# Substitutions in a minibinder designed against an enterobacterial serine endoprotease

The target is a serine endoprotease from Enterobacteriaceae, and the sequence used may represent a single domain.

Target sequence: MNLELQQSSQSQVDSSTIFSGIEGAEMSNKGQDKGVVVSSVKANSPAAQIGLKKGDVIIGANQQPVKNIAELRKILDSKPSVLALNIQRGDSSIYLLMQ

Starting binder, 84 residues: NLKLNPEVEEFVKIAKKVKKMSEADAIKFIEKNFKRVKKAFKDFMKFIAGNRVELDAKDEDAHTLLFRANFTDKRLKELEKKSQ

Modelled complex:
């Protein structure tokens, strides 16, 4: 039981463990390789300052598809000089740019 | 809207020009125009560090800019190492 609970608790990740520039966003896998959902954004956080909002779905980063948090982490771990998150927001797809 | 940001206009101009080139020609252009390209990229980076920048992902110019930003950064860094 405890092992299963520990494994499932990793499905929602604080963004600060991924990239400090998006600190303040809570994220989880949407499932079925459909991206990463932003479940909450703390007011006045780095994530809020760049324009992330609750309900955003991260579907790409730097022109690479993002199917889940592990893929997002790999892209961010390469420490690109410019990060462009591809966000599905309602009917719109946007890029949020950050350094 | 990126087209309305005069602070990054030079980098946008470069990115659009480089888009029309082969990879080999783009590398030569950046090398030949090193100081111009470095300044334009530095100004672009400074702008995105100080501003919320949202682009329509369906805008082909936005797509071009993002691809060329990381390409340009890589080539500038390589040229700086070469000059040492």
């Amino acid at each position: 039981m405890n092992l299963e609970l520990q494994q499932s608790s990793q499905s929602q990740v604080d963004s600060s463990t991924i990239f400090s520039g998006i600190e303040g966003a809570e994220m989880s896998n949407k499932g079925q390789d459909k991206g990463v959902v932003v479940s909450s954004v703390k007011a006045n956080s780095p994530a809020a300052q760049i324009g992330l909002k609750k309900g955003d779905v991260i579907i790409g980063a730097n022109q690479q598809p993002v199917k889940n948090i592990a893929e997002l982490r790999k892209i961010l771990d390469s420490k690109p000089s410019v990060l462009a998150l591809n966000i599905q927001r309602g009917d719109s797809s946007i890029y949020l740019l950050m350094q | 809207n990126l087209k309305l940001n005069p602070e990054v206009e030079e980098f946008v101009k470069i990115a659009k020009k480089v888009k029309k080139m082969s990879e080999a020609d783009a590398i030569k252009f950046i090398e030949k125009n090193f100081k111009r390209v470095k300044k334009a990229f530095k100004d672009f980076m400074k702008f995105i560090a100080g501003n919320r920048v949202e682009l329509d992902a369906k805008d082909e110019d936005a797509h071009t800019l993002l691809f060329r930003a990381n390409f340009t950064d890589k080539r500038l860094k390589e040229l700086e190492k070469k000059s040492q």

The site centers on the target strand running from Ser93 to Met98, flanked by Ile50, Gly51, Asn62, Gln63, Ser81, Val82, Ala84 and Arg89. The binder pairs its own strand with this one, while its second and third helices cover the neighboring surface.

All structures and binding outcomes described here are computed rather than measured. Each trial modifies the working design, meaning the best so far, and is compared with it.

## Trial 1: I48V and H63E

Adding I48V and H63E to the binder should weaken binding. Originally, binder Ile48 rests against target Val82, and binder His63 packs on and hydrogen-bonds to target Tyr95. The variant cannot be placed reliably, so its contacts offer no explanation. The starting design is retained.

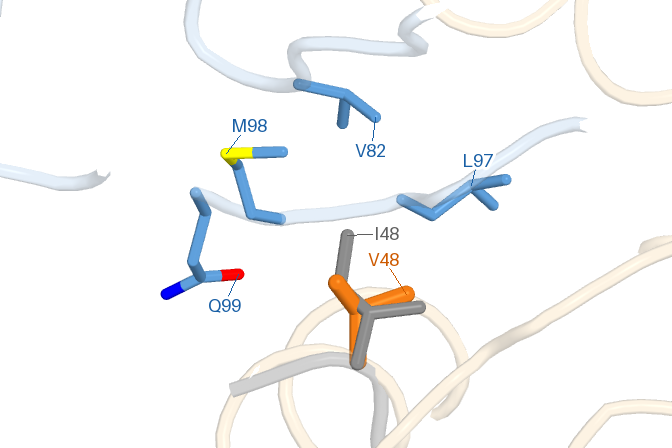
I48V near target Val82, Leu97 and Met98, with the old side chain in gray, the new one in orange and target residues in blue. In every panel, a dashed line is a polar contact in that particular model; the text follows the consensus of the predictions, so the two can differ.

## Trial 2: I48V and F67D

For the binder carrying I48V and F67D, predicted association is strongly favored over the working design. Position 48, in the second helix, moves from target Val82 to Leu97 and Met98. In the third helix, Asp67 only grazes target Gln63, against which Phe67 had packed.

Binder Phe41 and Ala49 gain contacts with target Ser81 and Gln99, and binder Asn70 hydrogen-bonds to the backbone of target Asn62, although binder His63 loses its bond to target Tyr95. These shifts suggest that the helices settle into a better fit, though neither substitution can be credited alone. Both are carried forward.

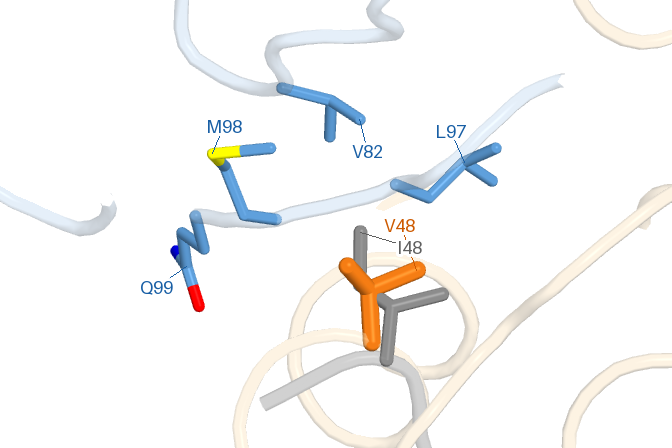
I48V beside target Val82, Leu97, Met98 and Gln99.

## Trial 3: F44M and A49I

When F44M and A49I enter the second helix, the complex is predicted to be weaker. Binder Phe44 covers target Val82 and Leu97, whereas Met44 merely brushes Leu97. Binder Ile49 meets target Met98 instead of Gln99, and binder Val48 loses Met98. Poorer hydrophobic packing may outweigh a salt bridge gained between binder Glu54 and target Arg89. Neither change is kept.

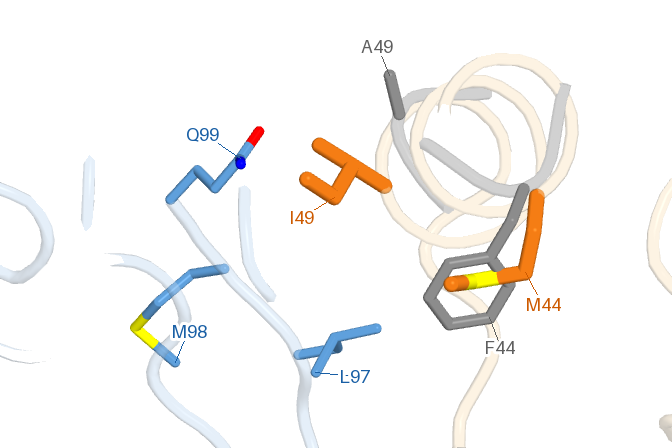
F44M and A49I near target Leu97, Met98 and Gln99, with the old binder superimposed on the new pose.

## Trial 4: R52H and D73N

The R52H and D73N variant is expected to bind far less strongly than the working design. Binder His52, in a loop, keeps the arginine's contacts with target Ile50 and Gly51 and adds a hydrogen bond to the Ile50 backbone. However, binder Asp73 bonds to both the backbone and side chain of target Ser81, which Asn73 hardly reaches. A neutral amide may hold this serine less well than a carboxylate. The pair is discarded.

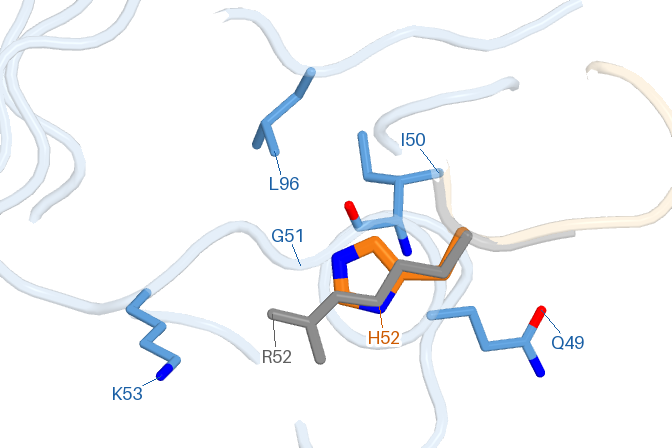
R52H beside target Gln49, Ile50 and Gly51.

## Trial 5: D67E and D73H

Adding D67E and D73H to the third helix should make binding much weaker. Binder Asp67 has little contact to lose, but His73 removes the carboxylate that bonds to target Ser81. That is a plausible cause, although no dependable pose emerges to confirm it. The working design is unchanged.

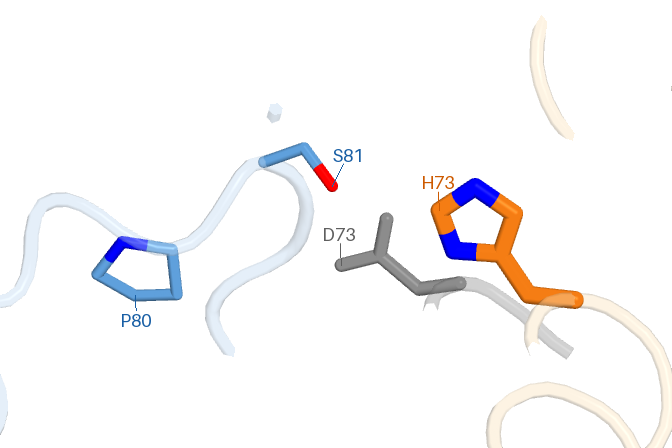
D73H near target Pro80 and Ser81.

## Trial 6: R52E and E54K

With R52E and E54K, modelled association is strongly disfavored relative to the working design. Binder position 52 still touches target Ile50 and Gly51, and strand position 54 still lies on target Ile94 and Leu96. Lys54, however, puts a positive charge near target Arg89, probably causing repulsion. Binder Phe41, Phe44 and Asn70 also lose contacts. Both changes are dropped.

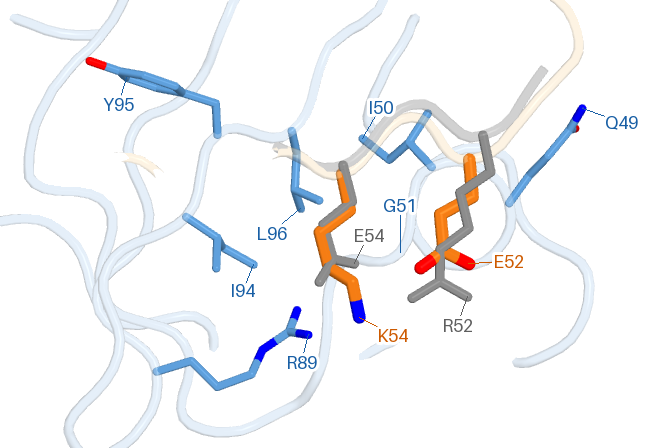
R52E and E54K near target Ile50, Gly51, Arg89, Ile94 and Leu96.

## Trial 7: E54D and D56E

When E54D and D56E are introduced into the binder strand, the computed complex is much weaker. Binder Glu54 lies across target Ile94 and Leu96, while binder Asp56 skims target Ser93 and Tyr95. Both charges are conserved, so side-chain length may matter, but the new contacts are unresolved. Neither substitution is retained.

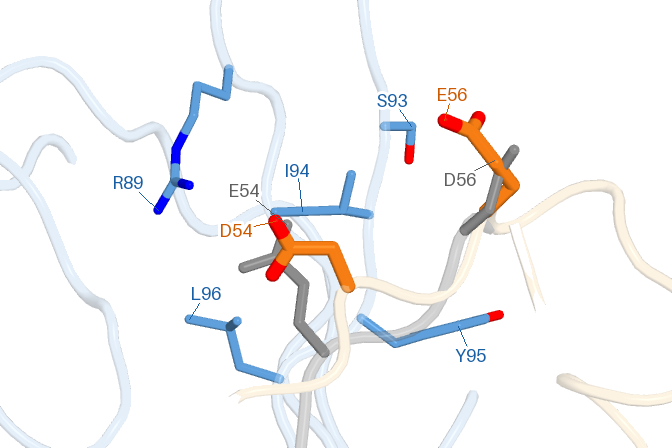
E54D and D56E opposite target Arg89 and Ser93 to Leu96.

## Trial 8: V48A and E54Y

The V48A and E54Y variant is predicted to bind much less strongly. Alanine offers less surface than binder Val48 to target Leu97 and Met98, and tyrosine puts a neutral ring where binder Glu54 meets target Ile94 and Leu96. Either could be responsible, as the pose is uncertain. The working design stands.

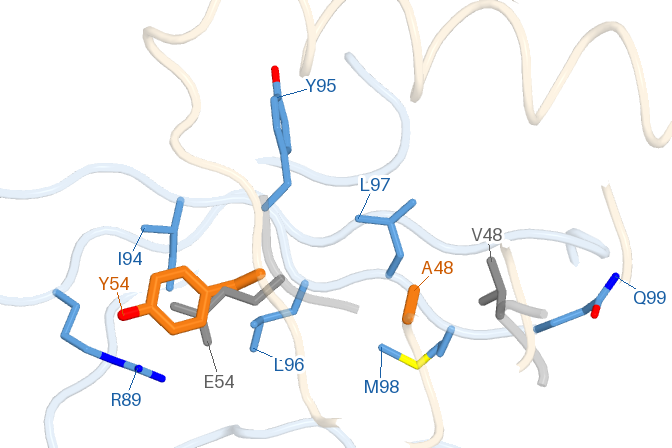
V48A and E54Y along target Ile94 to Met98.

## Trial 9: V53L and L66F

Adding V53L and L66F should greatly weaken binding. Binder Val53 pairs its backbone with target Leu97, and binder Leu66 sits among target Ala84, Tyr95 and Leu97. Larger side chains may crowd this shared hydrophobic patch, though no reliable pose is available to show it. The pair is not kept.

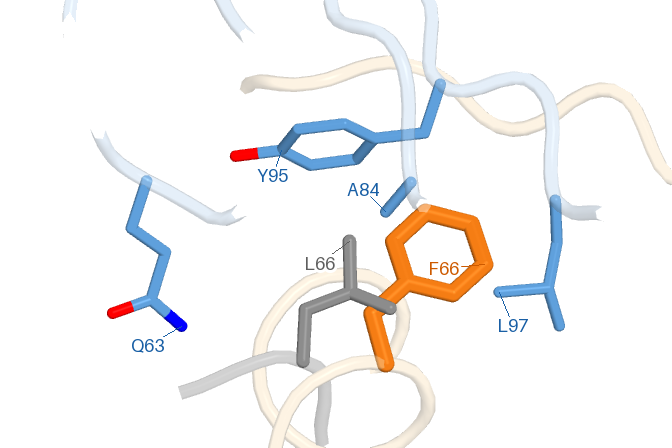
L66F among target Gln63, Ala84, Tyr95 and Leu97.

## Trial 10: F41L and D73E

For the binder carrying F41L and D73E, predicted association is heavily disfavored. Unlike Phe41, binder Leu41 makes no lasting contact with target Ser81. Binder Glu73 keeps the bond to the serine side chain but loses the backbone bond, perhaps because it is too long. Binder Phe44 also leaves target Val82 and Leu97. Both substitutions are discarded.

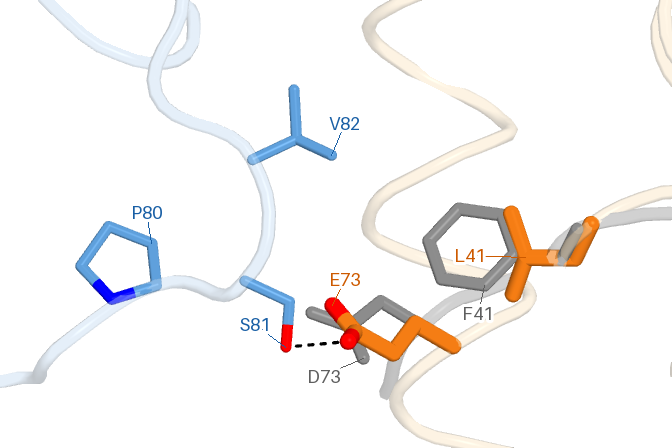
F41L and D73E around target Pro80, Ser81 and Val82.

## Trial 11: E54Q and L66E

When E54Q and L66E are introduced, the modelled complex is far weaker. Binder Gln54 preserves the contacts with target Ile94 and Leu96. Binder Glu66 keeps target Ala84 and gains Asn62, but gives up the Tyr95 and Leu97 contacts that leucine made. A carboxylate probably suits that hydrophobic surface poorly. The working design is retained.

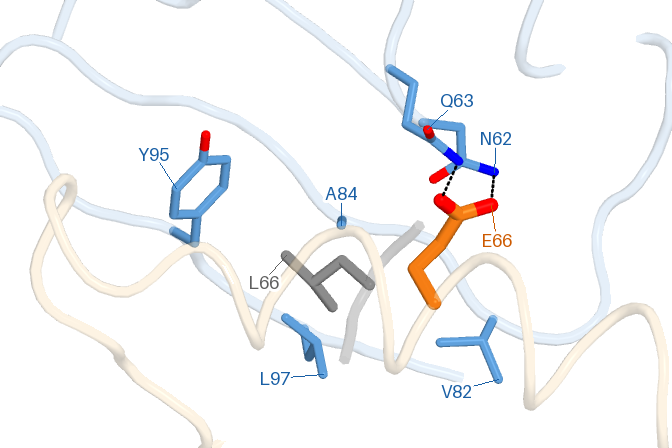
L66E near target Asn62, Ala84, Tyr95 and Leu97.

## Trial 12: V48F and R52Y

The V48F and R52Y variant is expected to bind much less tightly. Aromatic rings replace binder Val48, against target Leu97 and Met98, and binder Arg52, against target Ile50 and Gly51. Crowding at position 48 is conceivable, but the variant's contacts cannot be established. Neither change is adopted.

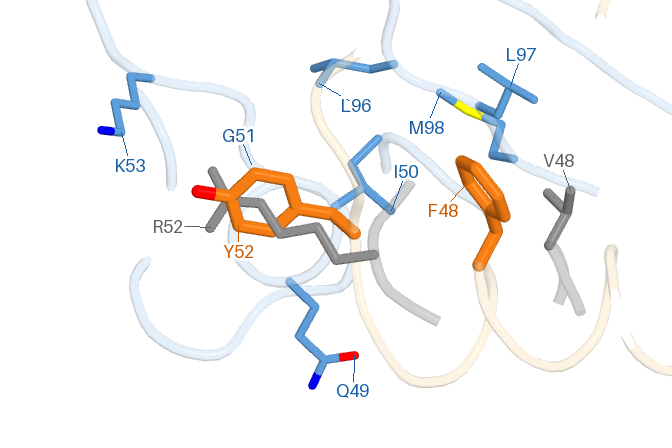
V48F and R52Y near target Ile50, Gly51, Leu97 and Met98.

## Trial 13: A49T and E54K

Adding A49T and E54K should make binding far weaker. Threonine adds a polar branch where binder Ala49 meets target Gln99, and lysine again replaces the binder glutamate near target Arg89. Repulsion would be consistent with trial 6, although this variant has no trustworthy pose. Both are dropped.

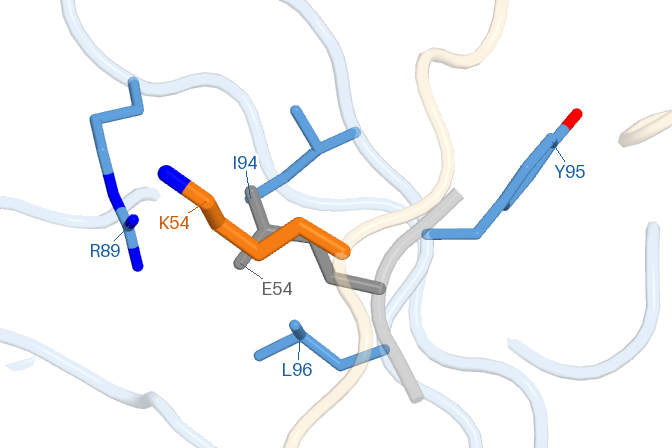
E54K near target Arg89, Ile94 and Leu96.

## Trial 14: M45F and A57V

With M45F and A57V, computed association is strongly disfavored. Binder Met45 rests on target Ser81 and Val82. Binder Ala57, just past the strand, makes a backbone hydrogen bond with target Ser93 and lies against Ile94 and Tyr95. Either site may lack room for bulkier groups, but no clear pose emerges. The working design is unchanged.

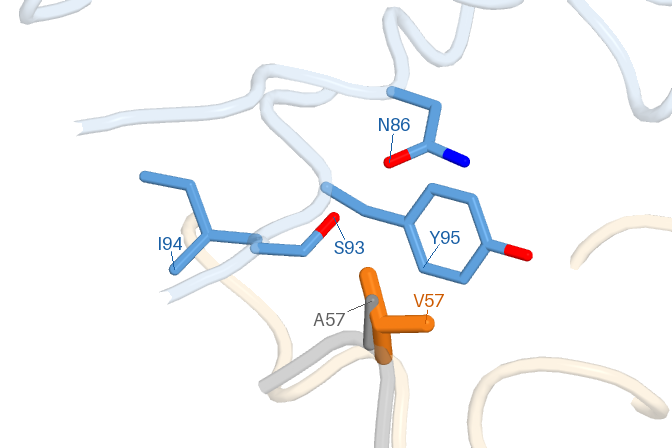
A57V beside target Ser93, Ile94 and Tyr95.

## Trial 15: M45V and H63Y

When M45V and H63Y are introduced, the complex is predicted to be tighter. Binder Val45 keeps target Val82 and trades Ser81 for Gln99. Binder Tyr63 packs against target Gln63, to which the histidine had been hydrogen-bonded, and binder Lys77 loses its bond to target Ser81. A compact valine may seat the second helix better, but the contacts do not clearly explain the gain. Both substitutions join the working design.

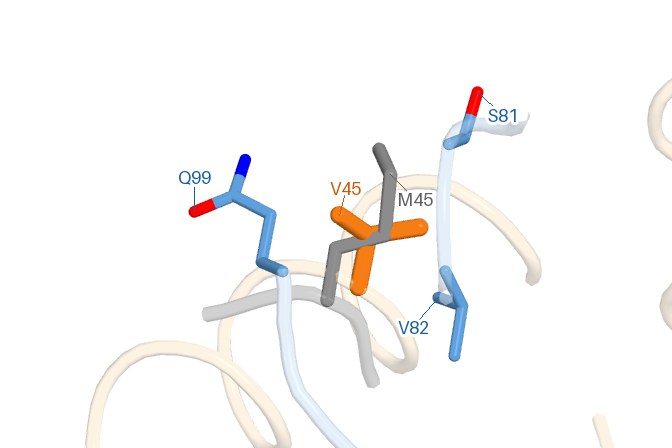
M45V near target Ser81, Val82 and Gln99.

## Trial 16: Y63N and T72I

The Y63N and T72I variant is expected to bind more strongly than the working design. Binder Asn63 turns from target Gln63 to Tyr95, packing against it and forming a hydrogen bond, which may account for the gain. Binder position 72 makes no persistent target contact as either residue, so any contribution there is probably indirect. Both changes are carried forward.

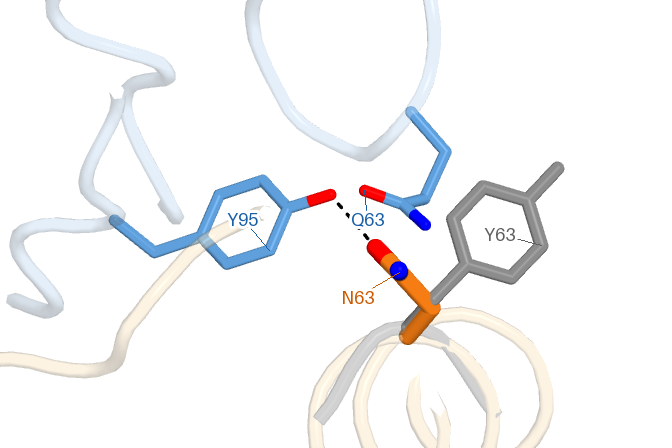
Y63N near target Gln63 and Tyr95.

## Trial 17: F41Y and A57I

Adding F41Y and A57I should weaken binding greatly. Binder Tyr41 still touches target Ser81, but binder Asp73 loses its bond to that residue's backbone. Binder Ile57 keeps contact with target Ser93 and Tyr95 while losing Ile94 and the backbone bond to Ser93. As with valine, a branched side chain may disturb the end of the strand pairing. Neither change is kept.

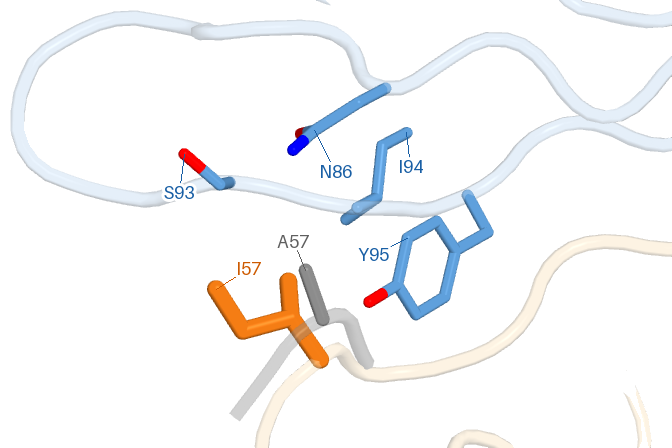
A57I beside target Ser93, Ile94 and Tyr95.

## Final design and target preferences

The best design is that of trial 16, which differs from the start by M45V, I48V, H63N, F67D and T72I. Its interface is modelled with confidence, and its predicted binding is far stronger than that of the starting binder.

Final sequence: NLKLNPEVEEFVKIAKKVKKMSEADAIKFIEKNFKRVKKAFKDFVKFVAGNRVELDAKDEDANTLLDRANFIDKRLKELEKKSQ

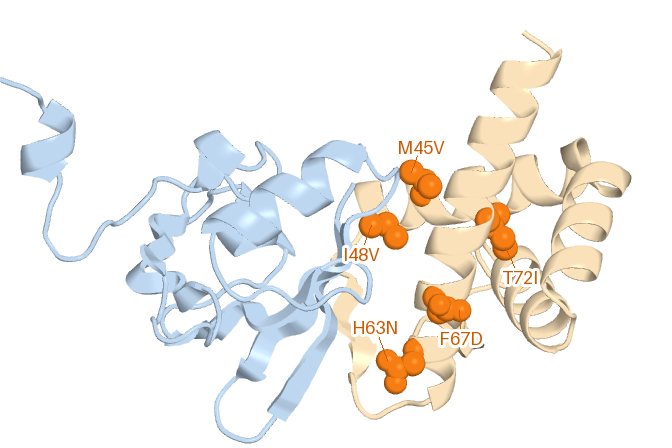
The final complex, with the target in pale blue, the binder in pale orange and side chains that differ from the start as orange spheres.

Because substitutions came in pairs, preferences at single positions are inferences. The predictions favor a binder whose Val53, Leu55 and Ala57 pair through the backbone with target Leu97, Tyr95 and Ser93. Around this strand they favor closely fitted hydrophobic groups: binder Phe44, Val45, Val48 and Leu66 over target Val82, Ala84, Tyr95, Leu97 and Met98, with small alanines at 49 and 57.

At the edges, the favored binder residues are Phe41 and Asp73 against target Ser81, Arg52 against Ile50, Glu54 across Ile94 and Leu96, Asn63 bonded to Tyr95, and Asn70 bonded to the Asn62 backbone. The predictions argue against positive charge near target Arg89, a charged or aromatic residue at binder position 66, alanine or phenylalanine at 48, branching at 57, and replacing Asp73 even with a close chemical relative.